The target is UPF0235 protein DIU54_10785: MADGIRPVDGGVRIDVRVTPRASRTAVEGVREGRLLVRVTAPPVDRAANDAVVEALADFFDTPRRHVRIVAGEKGRSKTIEITGLSADAAAARIARG

The starting binder is an antibody Fv, its heavy (HC) and light (LC) chains each numbered sequentially: VH: EVQLVQSGPELKKPGASVKVSCKASGYTFEVAITNWVRQAPGQGLEWMGWILPSNGRSTYADDFKGRFVFSLDTSVSTAYLQISSLKAEDTAVYYCERDPYFDNWGQGTLVTVSS VL: DIQVTQSPSSLSASVGDRVTITCITSTDTRKRVNWYQQKPGKVPKLLISGASNLQPGVPSRFSGSGSGTDFTLTISSLQPEDVATYYCLQDKSDIDTFGQGTKVEIK

A model of the two together, with the target as the first chain:
């Protein structure tokens, strides 16, 4: 069990660290208990948050509406909940890179 | 065991309103999206939209913006579909559905609109 | 909205035949297409999720393939209990879209 990936009823919660204004969008590996997510969007209002949601939905191959920020909406350290994805499947996907 | 139990059939006149209920059990209602799907007699499935109980956010397909309203009561784990100003073409079976991962459908509610 | 075109609209085949149903989306959905079965008088049932993931309890004669815009549901050997209407659904965006359905009958 990797820190920052935990099951919840009907899904998974994942702790992430966001780097806004990156040169490209990427979902990288886990460092210090957080999944590293890079987005090109600026760190203003909802722009970075929307980009994180889209990047994670693409990475985990899940409907966009299943991906929600449940904590840390205003910071770079966020908790994401993904409905319909198991913690084991999330960990396996992250491990494949 | 996950169940979605819908209210019974409705017979309405044009211009009236109807409220279909969808009572959920066997899962944490607050964290799962509820979809609404319409099927007119002899026709295909038509996705209407969804609602998320945790924050009440809804999204509607274009054809369902206006007279169709999703709502919920988390204290009784129930989602609602309200249709106002009913028209004959609203005659259909209306389904609630827990998102595809779990694939749980209500039994459907027939709404018949006729003079 | 992402448009979904399903073909054929109906087909008739013999028991044991291989049946192929196609679903084309107007934009790249990666693998965000699902397949449902609706038997007469019944609620829909999910067969395949994410283009190719067979759901628990679904017979292995059902399979799904494709990515991007072109998707296929295959029944390798049609059985009498497979008489149903089949729907694809794209769920890539916040707005889902069903195909119009394919009615499958036995000759």
């Amino acid at each position: 069990m990797a820190d920052g990936i935990r099951p919840v009823d009907g899904g998974v919660r994942i702790d992430v660290r966001v780097t806004p204004r990156a040169s490209r969008t990427a979902v990288e590996g886990v460092r210090e208990g957080r999944l590293l997510v890079r987005v090109t969007a600026p760190p203003v209002d909802r722009a970075a948050n929307d980009a994180v949601v889209e990047a994670l939905a693409d990475f985990f191959d899940t409907p966009r509406r299943h991906v929600r920020i449940v904590a840390g909406e205003k910071g770079r350290s966020k908790t994401i909940e993904i409905t319909g994805l198991s913690a084991d499947a999330a960990a396996a996907r992250i491990a494949r890179g | 065991e996950v169940q979605l139990v819908q209210s019974g059939p409705e017979l309405k006149k044009p211009g009236a309103s109807v409220k279909v209920s969808c009572k959920a059990s066997g899962y944490t209602f607050e964290v799962a999206i509820t979809n609404w799907v319409r099927q007119a007699p002899g026709q295909g499935l038509e996705w209407m939209g969804w609602i998320l109980p945790s924050n009440g956010r809804s999204t509607y397909a274009d054809d369902f913006k206006g007279r169709f309203v999703f709502s919920l009561d988390t204290s009784v784990s129930t989602a609602y579909l309200q249709i106002s100003s009913l028209k004959a073409e609203d005659t259909a079976v209306y389904y609630c559905e827990r998102d595809p991962y779990f694939d749980n459908w209500g039994q459907g509610t027939l709404v018949t609109v006729s003079s | 909205d992402i448009q979904v075109t399903q073909s054929p609209s109906s087909l008739s085949a013999s028991v044991g035949d291989r049946v192929t149903i196609t679903c084309i989306t107007s934009t790249d959905t990666r693998k965000r297409v699902n397949w449902y079965q609706q038997k007469p008088g019944k609620v829909p049932k999910l067969l395949i999720s994410g283009a190719s993931n067979l759901q628990p309890g679904v017979p292995s004669r059902f399979s799904g393939s494709g990515s991007g815009t072109d998707f296929t549901l295959t029944i390798s050997s049609l059985q009498p209990e497979d008489v149903a209407t089949y729907y694809c659904l794209q769920d890539k965006s916040d707005i889902d879209t069903f195909g119009q359905g394919t009615k499958v009958e036995i000759k």

All structures and changes in binding described here are computed predictions, unconfirmed by measurement.

## Mutant 1: HC 50, LC 92 and 93

Phenylalanine takes the place of HC Trp50, arginine of LC Lys92, and tyrosine of LC Ser93. The tryptophan rests against target Arg65, the lysine grazes target Asp58 and Arg64, and the serine grazes Arg65.

After these mutations, predicted affinity is higher, and all three are kept. LC Arg92 forms a salt bridge with target Glu54 and a backbone hydrogen bond with Arg64. HC Phe50 retains the Arg65 contact, while LC Tyr93 stays peripheral. The new charge pair is a plausible cause, though not isolated.

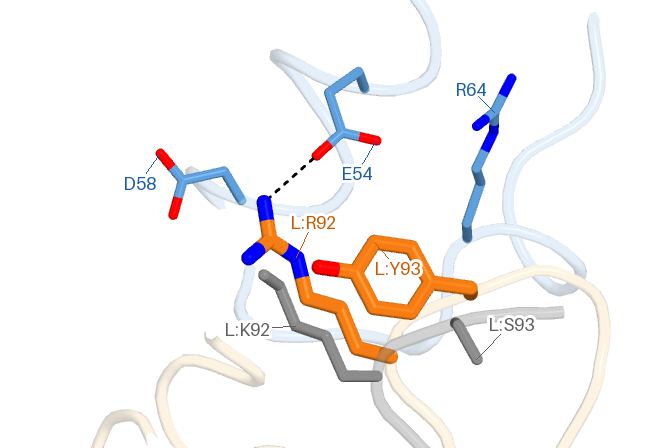
Arginine and tyrosine in place of LC Lys92 and Ser93, near target Glu54, Asp58 and Arg64, with old side chains gray, new ones orange and target residues blue. Only one of the repeated predictions is pictured each time, with dashes for its possible hydrogen bonds; some don't hold up in repeat predictions, and the text doesn't count them.

## Mutant 2: HC 29

Serine replaces HC Phe29, which has no lasting contact with the target.

This mutant's computed affinity appears higher than that of the best design so far, and the serine is kept. It lies against target Asp9 and hydrogen-bonds to its backbone. HC Tyr27 also engages Asp9, while HC Val31 trades that residue for target Glu81. A small polar side chain probably lets CDR-H1 settle against this target loop.

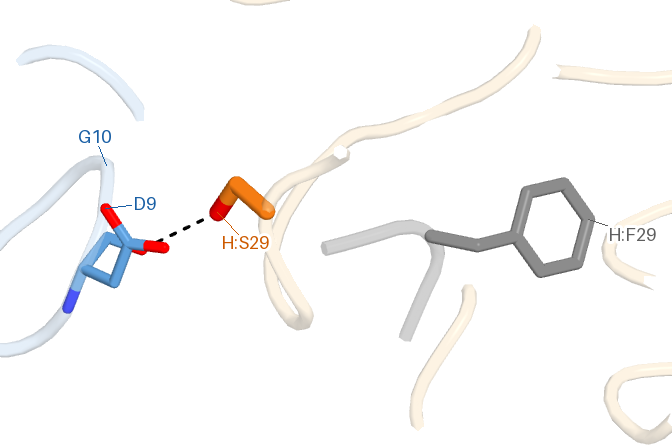
Serine in place of HC Phe29, near target Asp9 and Gly10, with the old binder superimposed on the new pose.

## Mutant 3: HC 99

Glycine replaces HC Asp99, which forms a salt bridge with target Arg65 and a hydrogen bond with His66.

Binding holds steady in the model, and the mutation is not kept. Both interactions disappear, while HC Ile33 gains contact with target Thr83. The aspartate's bonds may only just repay the cost of stripping water from its charge.

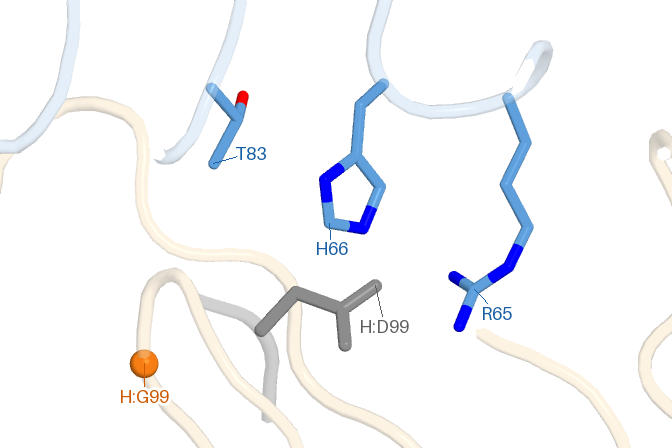
Glycine in place of HC Asp99, near target Arg65, His66 and Thr83.

## Mutant 4: HC 33, 35 and 99

Leucine replaces HC Ile33, aspartate HC Asn35, and glutamate HC Asp99. All three old residues contact target Arg65, and the first and last also meet His66.

The mutant is predicted to bind about as tightly as the best design so far and is set aside. Both new acids pair with target Arg65, while HC Leu33 turns to target Thr83. Already paired with LC Asp96, Arg65 may have little use for more negative charge.

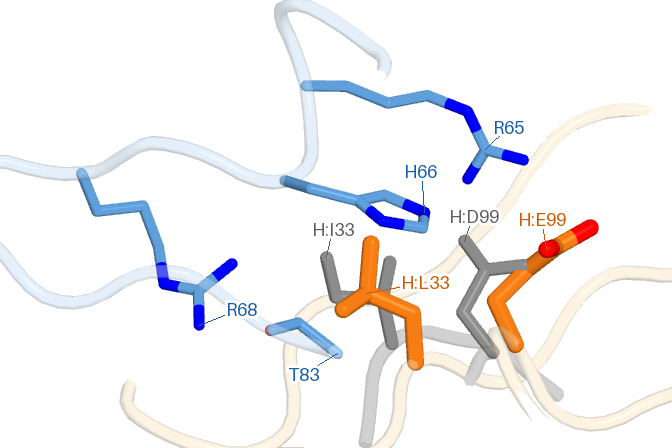
Glutamate and leucine in place of HC Asp99 and Ile33, near target Arg65, His66 and Thr83.

## Mutant 5: HC 27 and 102, LC 32

Phenylalanine replaces HC Tyr27, tyrosine HC Phe102, and serine LC Arg32. HC Tyr27 hydrogen-bonds to target Asp9, and HC Phe102 touches target His66. The arginine lies along target Asp61, Thr62 and Pro63, holding Asp61 by both side chain and backbone.

After these mutations, predicted affinity is far lower, and they are discarded. No reliable binding geometry emerges. Serine lacks arginine's reach and charge, a likely handicap, but the other mutations may contribute.

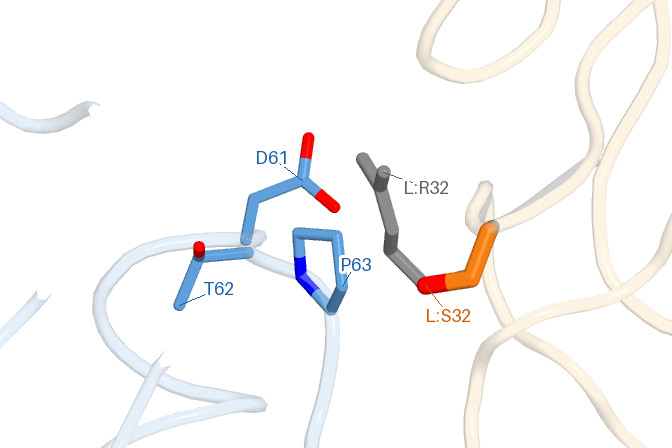
Serine in place of LC Arg32, superimposed on the earlier pose near target Asp61, Thr62 and Pro63.

## Mutant 6: HC 102, LC 91 and 94

Tyrosine replaces HC Phe102, threonine LC Asp91, and asparagine LC Asp94. The old residues meet target His66, Pro63 and Arg64 respectively, the last through a salt bridge.

Computed affinity appears far below that of the best design so far, which stands. The mutant's placement is uncertain. Removing two acids near target Arg64 and Arg65 may weaken electrostatic attraction, although HC Tyr102, shared with the previous mutant, is also suspect.

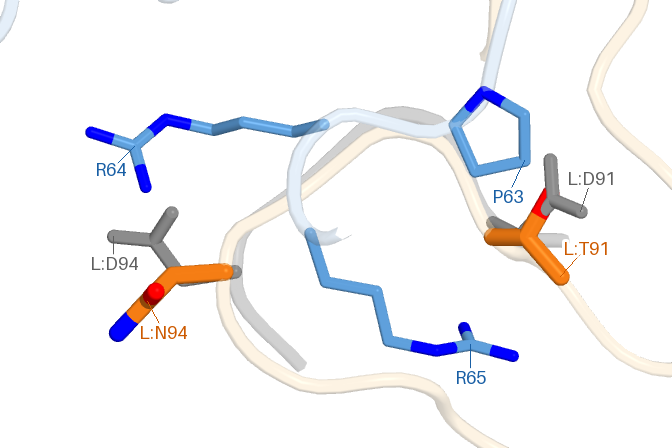
Threonine and asparagine in place of LC Asp91 and Asp94, near target Pro63, Arg64 and Arg65.

## Mutant 7: HC 27, LC 30 and 32

Aspartate replaces HC Tyr27, asparagine LC Arg30, and alanine LC Arg32. Each old residue contacts a target acid: Asp9, Asp58 and Asp61 respectively.

Modelled binding drops steeply, and nothing is kept. The complex is too uncertain to assign contacts. Every mutation makes the binder more negative opposite an acidic residue, suggesting a poorer match of charges.

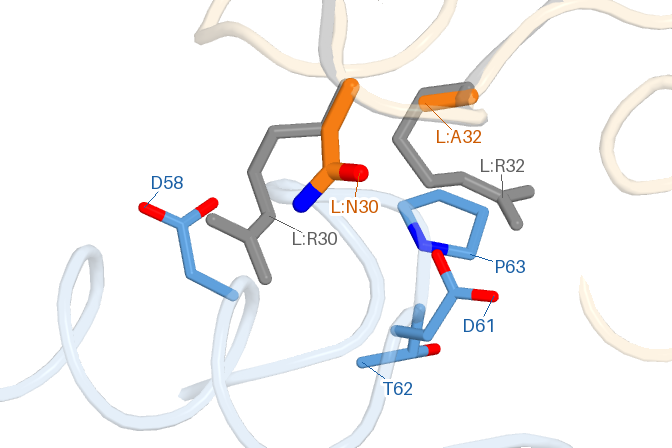
Alanine and asparagine in place of LC Arg32 and Arg30, superimposed on the earlier pose near target Asp58, Asp61 and Pro63.

## Mutant 8: HC 50 and 100, LC 93

Tryptophan replaces HC Phe50, arginine HC Pro100, and isoleucine LC Tyr93. The phenylalanine leans on target Arg65 and the proline on target Thr83 and Gly84, while the tyrosine brushes target Arg64.

The mutant is predicted to bind far less tightly and is rejected. It has no dependable pose. A long cation may fit poorly where compact proline sat, but the three effects cannot be separated.

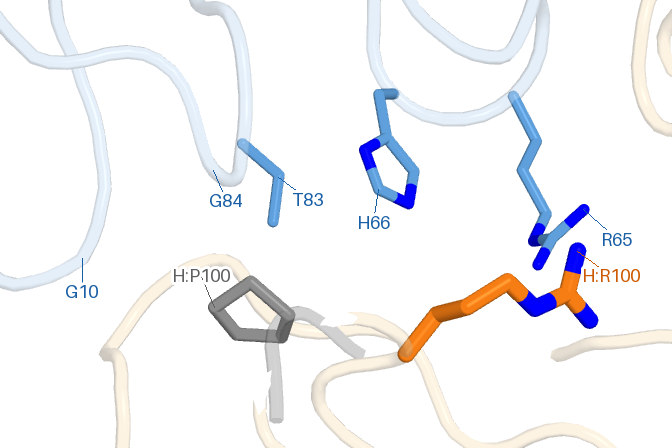
Arginine in place of HC Pro100, superimposed on the earlier pose near target Gly10, Thr83 and Gly84.

## Mutant 9: HC 31, 50 and 57

Tyrosine replaces HC Val31, asparagine HC Phe50, and leucine HC Arg57. The valine nestles among target Gly10, Glu81 and Thr83, hydrogen-bonding through its backbone to Thr83. The phenylalanine covers target Arg65, and the arginine has no regular target partner.

After these mutations, expected affinity is far lower, and they are dropped. The binding geometry is unresolved. Tyrosine may crowd the valine's niche, and asparagine offers target Arg65 no aromatic face.

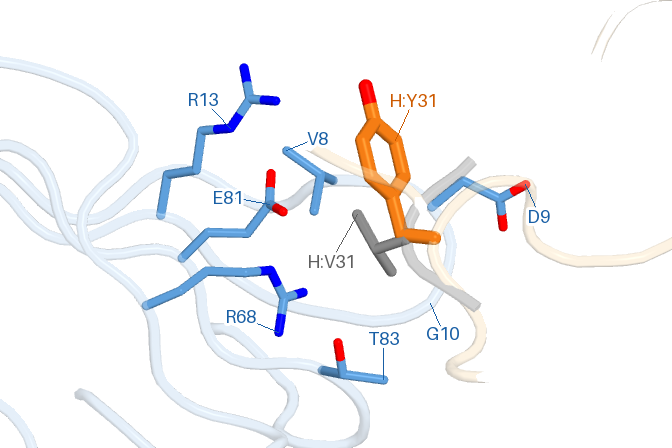
Tyrosine in place of HC Val31, superimposed on the earlier pose near target Gly10, Glu81 and Thr83.

## Mutant 10: LC 91

Isoleucine alone replaces LC Asp91, which sits against target Pro63.

Predicted affinity appears far lower than that of the best design so far, so aspartate stays. Isoleucine still touches Pro63, but LC Arg32 loses that residue and its bond to the target's Asp61 backbone, engaging target Ala57 and Asp58. HC Asn35 also loses its hydrogen bond to target Arg65. The aspartate may organize the surrounding polar network.

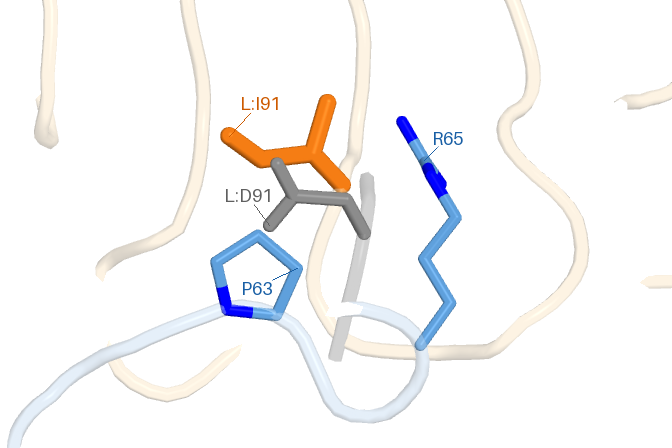
Isoleucine in place of LC Asp91, near target Pro63 and Arg65.

## Mutant 11: HC 101, LC 30 and 31

Proline replaces HC Tyr101, lysine LC Arg30, and arginine LC Lys31. The tyrosine makes no persistent target contact, LC Arg30 rests on target Asp58, and LC Lys31 skims target Asp61.

Binding rises in the model, and all three mutations carry forward. Their own contacts are essentially unchanged. Elsewhere, HC Ile33 gains target Thr83 and HC Pro100 loses target Gly84. These contacts do not explain the gain; proline might stiffen CDR-H3.

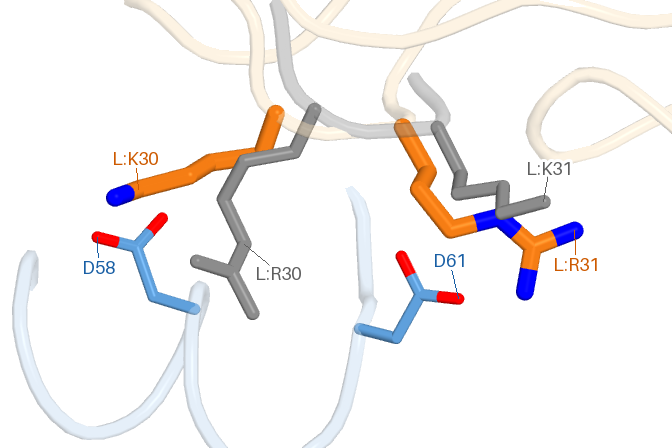
Lysine and arginine in place of LC Arg30 and Lys31, near target Asp58 and Asp61.

## Mutant 12: HC 27, 33 and 102

Tryptophan replaces HC Tyr27, glutamine HC Ile33, and proline HC Phe102. The tyrosine bonds to target Asp9, the isoleucine touches target His66 and Thr83, and the phenylalanine also meets His66.

The mutant is expected to bind about as tightly as the best design so far and is not adopted. HC Trp27 and Pro102 lose steady contact, while HC Gln33 hydrogen-bonds to the backbone and side chain of target Arg65. These bonds may offset the losses.

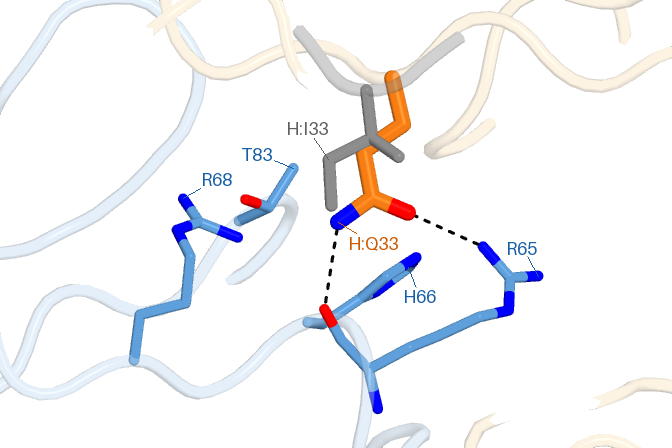
Glutamine in place of HC Ile33, near target Arg65, His66 and Thr83.

## Mutant 13: HC 33, 34 and 50

Phenylalanine replaces HC Ile33, isoleucine HC Thr34, and tryptophan HC Phe50. HC Ile33 adjoins target His66 and Thr83, HC Phe50 adjoins target Arg65, and the threonine has no stable target contact.

After these mutations, predicted affinity is lower, and none is retained. Both new rings press on target Arg65, which loses its hydrogen bond with HC Asn35. LC Arg92 gains a backbone bond to target Arg64 but approaches its like charge. Crowding and repulsion are plausible causes.

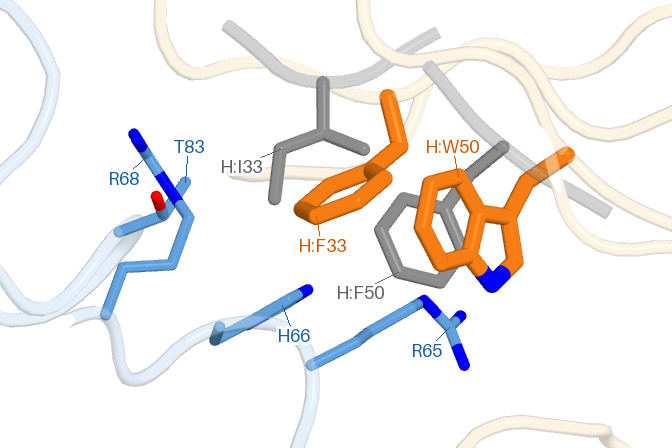
Phenylalanine and tryptophan in place of HC Ile33 and Phe50, near target Arg65, His66 and Arg68.

## Mutant 14: HC 31, 35 and 54

Serines replace HC Val31 and Asn35, and glutamine replaces HC Ser54. The valine contacts target Gly10, Glu81 and Thr83, the asparagine bonds to target Arg65, and HC Ser54 lacks a consistent target partner.

Computed affinity appears about the same, so the best design so far stands. Both new serines make only glancing contact, while HC Gln54 reaches target Arg68, perhaps compensating.

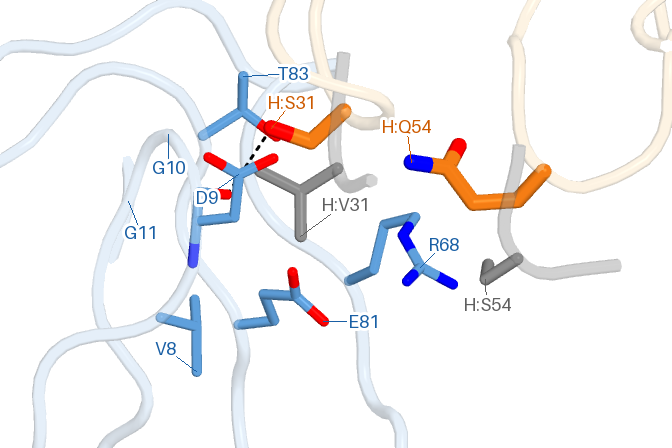
Serine and glutamine in place of HC Val31 and Ser54, near target Gly10, Arg68, Glu81 and Thr83.

## Mutant 15: LC 91

Asparagine replaces LC Asp91, which touches target Pro63 and shares a backbone hydrogen bond with target Arg64.

Modelled binding drops sharply, and the mutation is rejected. No trustworthy pose is found. Because asparagine nearly preserves aspartate's shape, the carboxylate itself probably matters, consistent with the isoleucine and threonine mutants. Its direct contacts do not reveal why.

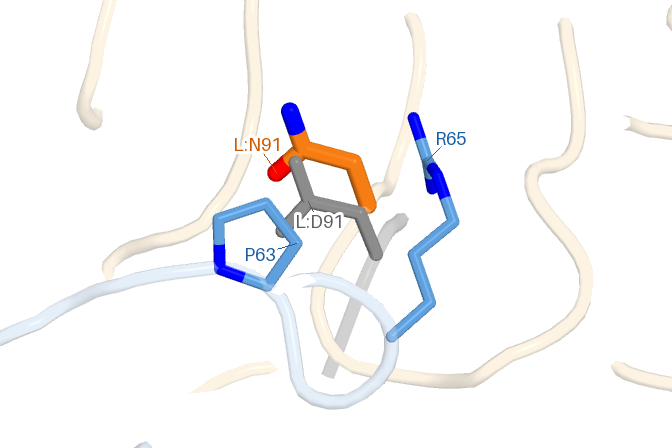
Asparagine in place of LC Asp91, near target Pro63 and Arg65.

## What the predictions favor

The best design is mutant 11, predicted to bind far more tightly than the start. It carries HC Ser29, Phe50 and Pro101 with LC Lys30, Arg31, Arg92 and Tyr93: VH: EVQLVQSGPELKKPGASVKVSCKASGYTSEVAITNWVRQAPGQGLEWMGFILPSNGRSTYADDFKGRFVFSLDTSVSTAYLQISSLKAEDTAVYYCERDPPFDNWGQGTLVTVSS VL: DIQVTQSPSSLSASVGDRVTITCITSTDTKRRVNWYQQKPGKVPKLLISGASNLQPGVPSRFSGSGSGTDFTLTISSLQPEDVATYYCLQDRYDIDTFGQGTKVEIK

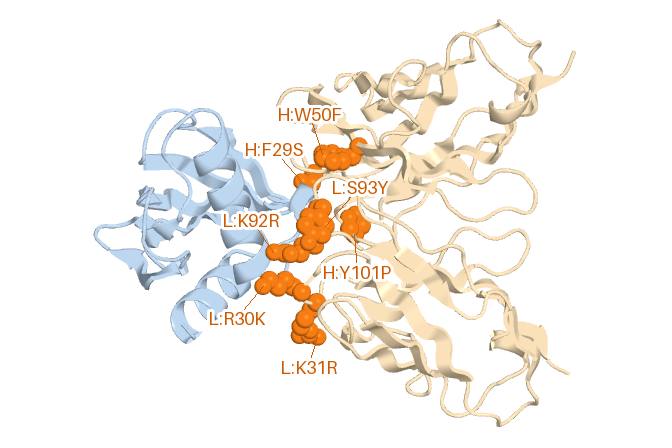
The final complex, with the target pale blue, the binder pale orange and side chains that differ from the start as orange spheres.

The predictions favor matched charges along target residues 54 to 65. LC Arg32 and Arg92 face the target's Asp61, Glu54 and Asp58, while LC Asp94 and Asp96 face its Arg64 and Arg65. Single mutations give the clearest preferences: aspartate at LC 91, and small, polar serine at HC 29 beside target Asp9. Combined mutations more tentatively favor phenylalanine at HC 50 against target Arg65, and modestly sized side chains at HC 31, 33 and 100. HC Asp99 appears dispensable despite its salt bridge.

The predictions argue most directly against neutralizing LC Asp91. They also caution against shortening LC Arg32, placing tyrosine at HC 102, and adding bulk around target Arg65 and Thr83.